# A helical minibinder against a bacterial DUF433 protein

The target, a bacterial DUF433 domain-containing protein: MTIKWVKSDPLVMNGEPFVYGTRLTVRRLLELRASGYDVQRLMGEMPELRVVGIARAYEFAKENREHYADFFEASGELKGPGLTPAEAALV

The starting binder, of 80 residues: PMREFKRLLASGLSSREVKRRARAILEEVRRSERMIKALRLIFAAHVLSTPGPSEEEKDLQEDLEDMILEALRRAREANQ

Backbone model:
Amino acid sequence: MTIKWVKSDPLVMNGEPFVYGTRLTVRRLLELRASGYDVQRLMGEMPELRVVGIARAYEFAKENREHYADFFEASGELKGPGLTPAEAALV
Amino acid sequence: PMREFKRLLASGLSSREVKRRARAILEEVRRSERMIKALRLIFAAHVLSTPGPSEEEKDLQEDLEDMILEALRRAREANQ
Repeated sequence: MTIKWVKSDPLVMNGEPFVYGTRLTVRRLLELRASGYDVQRLMGEMPELRVVGIARAYEFAKENREHYADFFEASGELKGPGLTPAEAALV
Repeated sequence: PMREFKRLLASGLSSREVKRRARAILEEVRRSERMIKALRLIFAAHVLSTPGPSEEEKDLQEDLEDMILEALRRAREANQ
């Protein structure tokens, strides 16, 4: 069964796309990432936040770049840490 | 267990076989919150580095995360 991890509802957070099961909009998650929150910190500080939800939110932003342009580097990558060097080494 | 889990995630095995082997790895380390947290980070790196997963891959990712989080919850309770 596939859960839609990014939802929009005009009655929820002024229609901002948000991560299912949380109070986090995609925009807020991108703000945290841009300020230096890596995945380990996100999961540690918000234990209800599942990594698949984070992944789908980042994917949603990349698929909707025109709405999130301020969060992208010139390279086309999202600002802030995606994977730490340690996490990348594990992959 | 970490290298084994990393290889498993990259293996291309069926979802059933991946879940079976993941369960065995999580059982092996069930008493170690630290090792389960490390497996969670390996899983996170895998998910975030996999572009455009198929619907089947999405279902597997959800199931694996559920298994990891349940193992972590049980390990934390055992340390109470």

The target's site combines a hydrophobic patch (Val39, Met43, Val51, Val52, Ala55, Leu83) with the charged Arg50 and Arg56. Trp5 lies near its N-terminus and Leu90 near its C-terminus. The binder approaches mainly with helices 3 and 4.

All structures and binding outcomes here are computational estimates, and none has been measured. Each candidate is compared with the parent, the best design so far.

## The hydrophobic patch and its rim

L41M + E65N is predicted to bind far worse than the starting design. In the parent, binder Leu41 rests against target Gln40, while binder Glu65 hydrogen-bonds to the backbone of target Val51 and Val52. The candidate cannot be placed reliably, perhaps because the shorter, neutral Asn fails to reproduce those bonds.

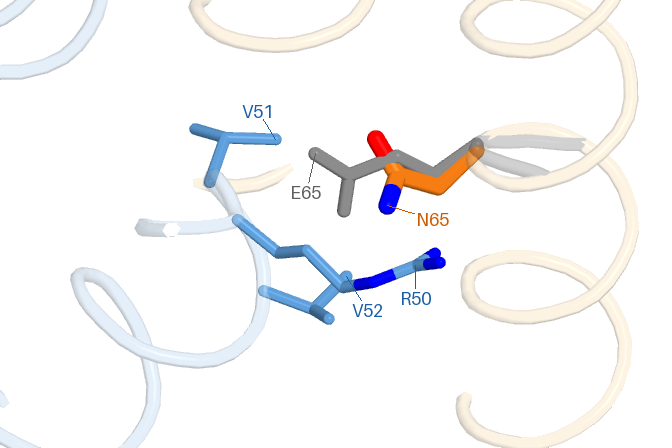
E65N is overlaid on the parent's pose near target Arg50, Val51 and Val52, with the old side chain gray, the new one orange and target residues blue. In every panel, a dashed line is a polar contact in that particular model; some don't hold up in repeat predictions, and the text doesn't count them.

The calculation strongly disfavors I42Y + P53E. Binder Ile42 only grazes target Leu90, and the loop residue Pro53 lies at the fringe of target Arg56 and Glu59. No dependable complex emerges, a result these faint contacts do not explain.

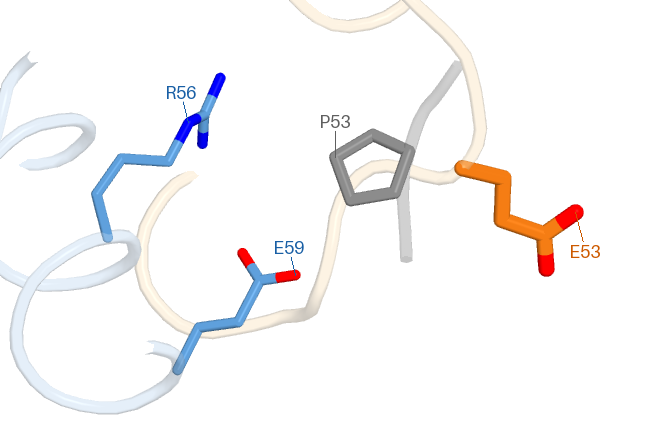
P53E is overlaid on the parent's pose beside target Arg56 and Glu59.

L48K + E62K is much less likely to bind, by the model. Binder Leu48 nestles among target Val39, Val51, Ala55 and Leu83, and binder Glu62 hydrogen-bonds to target Trp5. The candidate's pose is uncertain. Lys plausibly suits neither place, bringing charge into a nonpolar pocket and offering no acceptor to the indole NH.

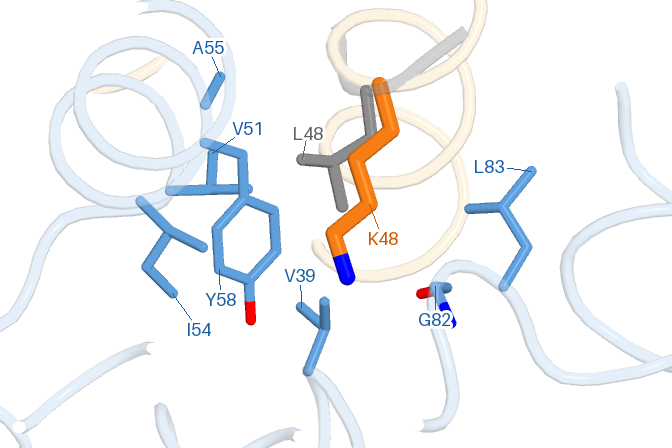
L48K is superimposed on the parent's pose among target Val39, Val51, Ala55 and Leu83.

K6Y + L48I + L69I is expected to reduce affinity sharply. In the parent, Lys6 of helix 1 skims target Ala89 and Leu90, Leu48 occupies the pocket, and Leu69 lies along target Arg50. The model finds no convincing arrangement. Ile keeps Leu's hydrophobicity but branches nearer the backbone, which may spoil either fit.

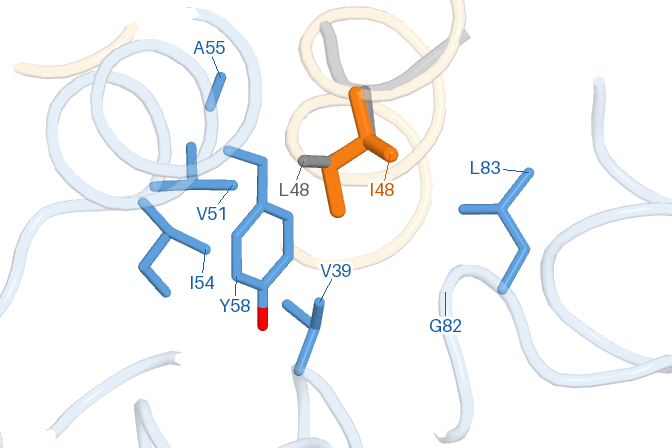
L48I is overlaid on the parent's pose near target Val39, Ala55 and Leu83.

D59E + E65S + D66S is also predicted to bind far worse. Binder Asp59 hardly reaches target Thr2, but Glu65 holds the target backbone and Asp66 forms a salt bridge with target Arg50. Docking becomes unreliable, possibly because the small serines remove both reach and negative charge.

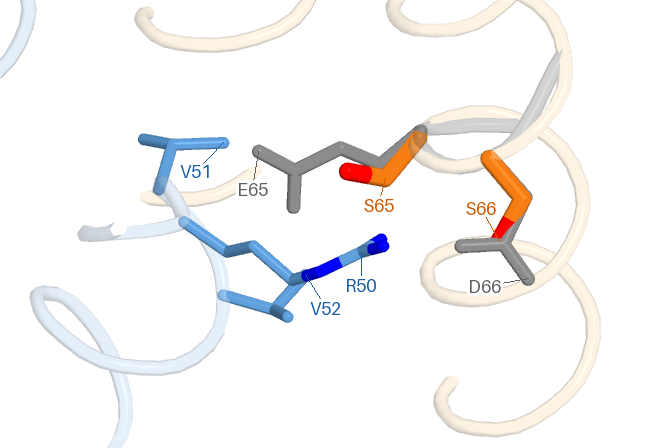
E65S + D66S is superimposed on the parent's pose beside target Arg50, Val51 and Val52.

L48M + E62T + E65F is disfavored by the calculation. It alters the binder's pocket residue, its Trp5 partner and its backbone anchor together, and leaves the pose in doubt. Phe has no side-chain hydrogen-bond acceptor, although the flexible Met or short Thr could also be responsible.

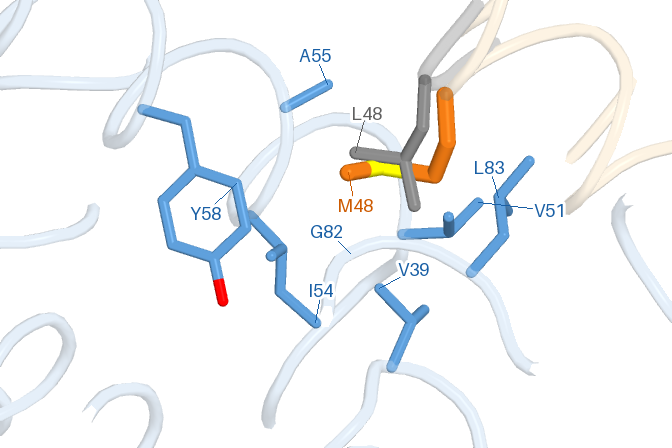
L48M is shown with target Val39, Val51, Ala55 and Leu83.

## Helix 4 opposite Trp5 and Arg56

P51E + E62Q is predicted to bind far better, and it becomes the parent. Binder loop position 51 makes no lasting contact with either side chain. Gln62, like Glu, stacks against and hydrogen-bonds to target Trp5; a neutral amide may be cheaper to shield from water there.

Binder Leu41 also trades target Gln40 for Glu87, Val47 replaces Phe43 and Leu48 against target Val51, and Asp59 meets target Thr2. These shifts do not clearly account for so large a gain.

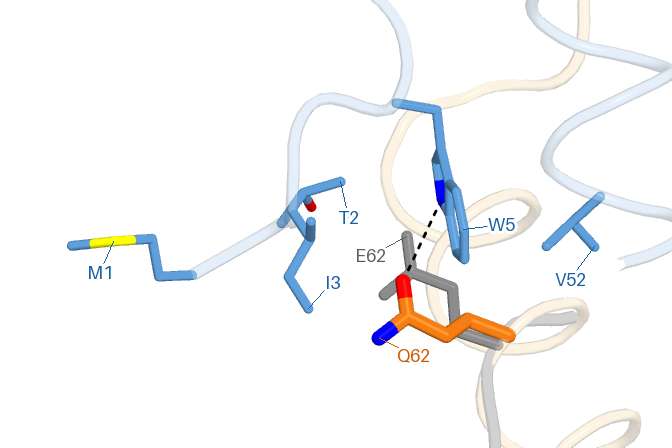
E62Q is shown with target Met1, Thr2, Ile3, Trp5 and Val52.

The calculation strongly favors R31F + R40Y + K58W, which is carried forward. Binder loop position 31 stays clear of the target. Tyr40 keeps Arg40's contact with target Met43 and adds Val51. Binder Lys58 sits close to the like-charged target Arg56, whereas Trp58 spreads over Ala55, Arg56 and Glu59 and hydrogen-bonds to Glu59. Less repulsion and broader aromatic packing probably help, though no replacement is tested alone.

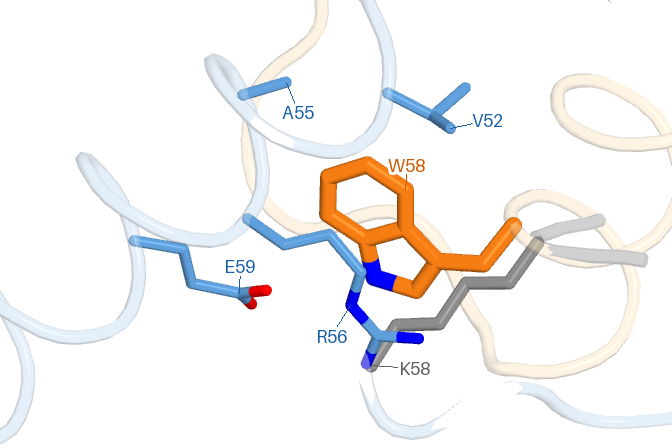
K58W is shown against target Val52, Ala55, Arg56 and Glu59.

## Around Arg50 and the target's termini

With E65F + L69Y, binding is much less likely, by the model. In this parent, Glu65 pairs with target Arg50 as well as bonding to the backbone, and Leu69 flanks the same arginine. No trustworthy pose results, suggesting that aromatic bulk cannot substitute for this polar network.

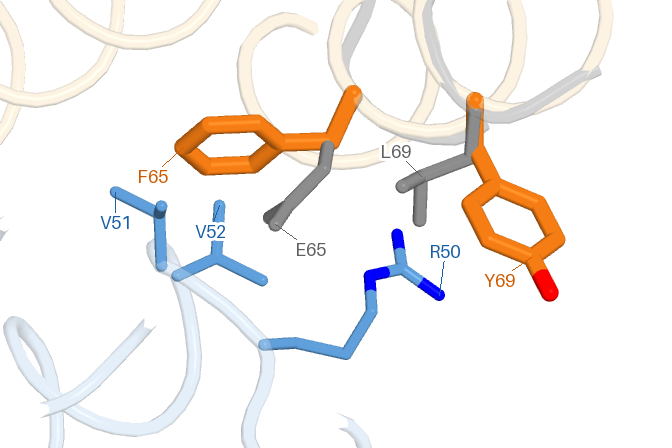
E65F + L69Y is overlaid on the parent's pose at target Arg50, Val51 and Val52.

A45V + D59M leaves predicted binding about the same, so the parent stays. Binder Val45 presses on target Leu83, Glu87, Leu90 and Val91, which Ala only brushes. Met59 exchanges a hydrogen bond to target Thr2 for contact with Met1, and binder Ile42 loses target Leu90. Gains and losses may cancel.

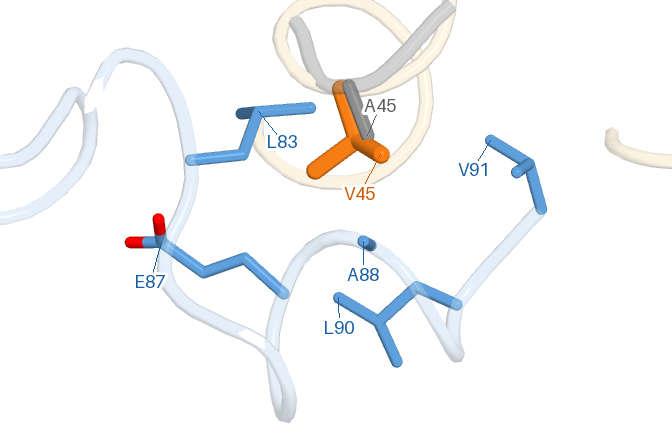
A45V is shown beside target Leu83, Glu87, Leu90 and Val91.

A large drop in affinity is expected for K6E + E55P + D66S. Binder position 6 loses target Leu90. Pro55 gives up a salt bridge to target Arg56 and merely grazes Thr2, while Ser66 keeps a hydrogen bond to target Arg50 in place of a salt bridge. Lost charge pairing is a likely cause, and proline may also disturb helix 4.

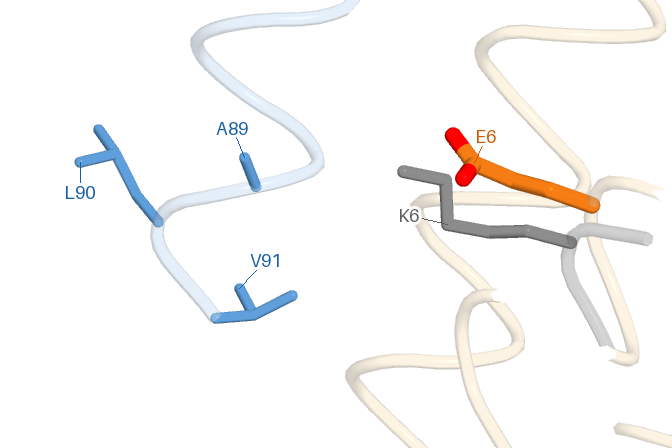
K6E is shown near target Ala89, Leu90 and Val91.

Y40F + Q62E is predicted to bind worse. Binder Phe40 still covers target Met43 and Val51, and Glu62 retains target Ile3 and Trp5, though binder Leu48 slips off target Leu83. The result fits a preference for neutral Gln62, but the missing Tyr hydroxyl could matter too.

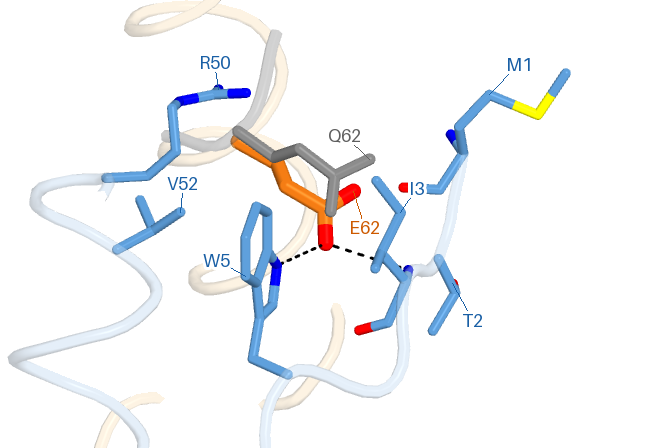
Q62E is shown with target Ile3, Trp5, Arg50 and Val52.

## Helices 3 and 4 across the site

A44M + L48F + L69R is heavily disfavored by the calculation. In the parent, Ala44 fits against target Val39, Met43 and Val51, beside the buried Leu48. The binder shifts, and all three replaced positions lose steady contact. Met and Phe may overfill the patch, while Arg69 may repel target Arg50.

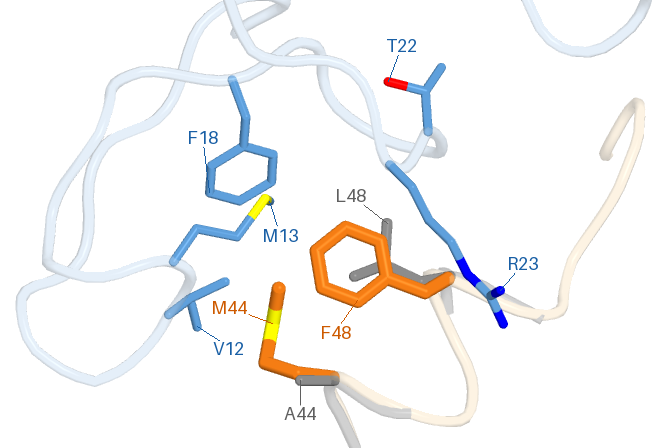
L48F + A44M is shown with the old binder laid onto the new pose, near target Val12, Met13, Phe18, Thr22 and Arg23.

The model makes E65R + L69I much less likely to bind. The parent's Glu65 and Leu69 both engage target Arg50, but the candidate has no well-defined position. Reversing the charge presumably turns attraction into repulsion and removes the acceptor for the backbone bonds.

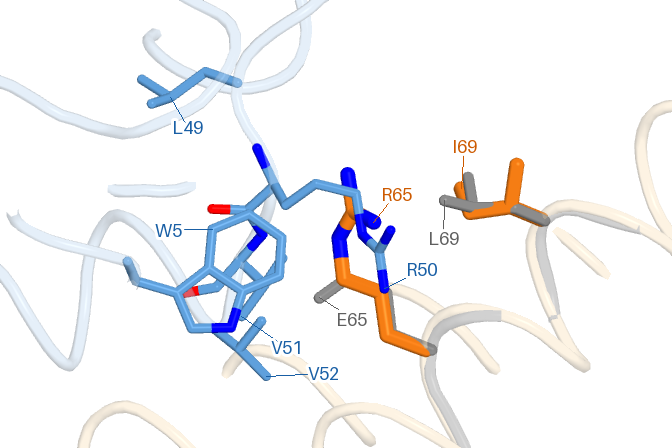
E65R + L69I is superimposed on the parent's pose near target Trp5, Arg50, Val51 and Val52.

I42L + E65Y is predicted to bind far worse. The parent's Ile42 leans on target Leu90, while its Glu65 anchors helix 4. The complex is again unresolved, and losing the carboxylate seems a likelier cause than the modest change to Leu.

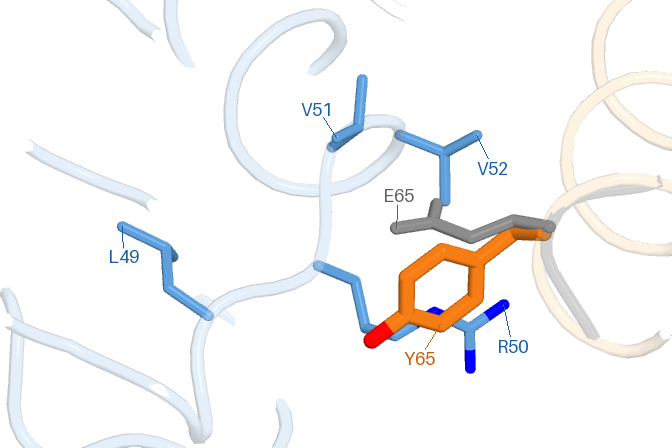
E65Y is overlaid on the parent's pose by target Leu49, Arg50, Val51 and Val52.

I42T + Q61F is expected to enhance affinity and is kept. Binder Thr42 touches target Leu90 more lightly than Ile does, and Phe61, like Gln, only skirts target Val52. Binder Trp58 gains contact with Val52, which may contribute, but the replaced residues' own contacts do not explain the improvement.

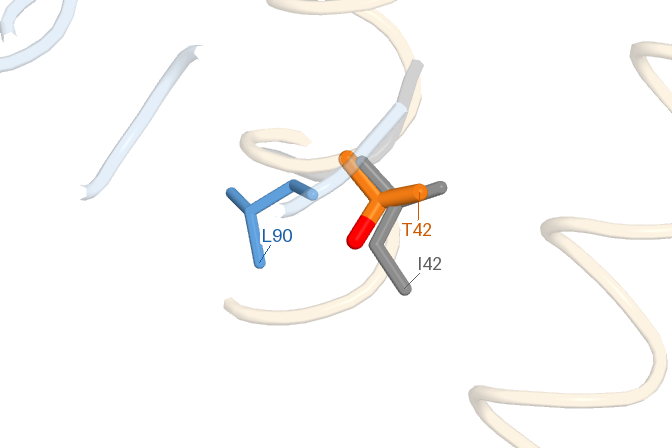
I42T is shown next to target Leu90.

## The whole interface

The best design carries R31F + R40Y + I42T + P51E + K58W + Q61F + E62Q. It is predicted to bind far better than the start, with a confidently modelled interface.

Its sequence: PMREFKRLLASGLSSREVKRRARAILEEVRFSERMIKALYLTFAAHVLSTEGPSEEEWDLFQDLEDMILEALRRAREANQ

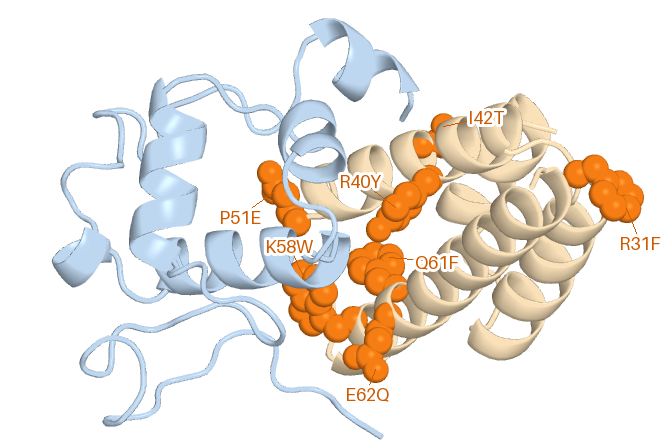
The final complex shows the target in pale blue and the binder in pale orange, with side chains that differ from the start as orange spheres.

On helix 3, the predictions favor a small Ala44 and a snug Leu48 in the target's hydrophobic patch, with Tyr40 covering target Met43 and Val51. On helix 4, they favor aromatic Trp58 over target Arg56 and neutral Gln62 at target Trp5. They also favor keeping binder Glu55 and Asp66 paired with target Arg56 and Arg50, Leu69 alongside Arg50, and Glu65 bonded to the backbone of target Val51 and Val52.

Every candidate that replaces Glu65 or Leu48 is disfavored, although each carries other replacements, so individual assignments remain inferences. The calculations argue against charge or extra bulk in the pocket, positive side chains facing the target's arginines, and removal of the acids that pair with them.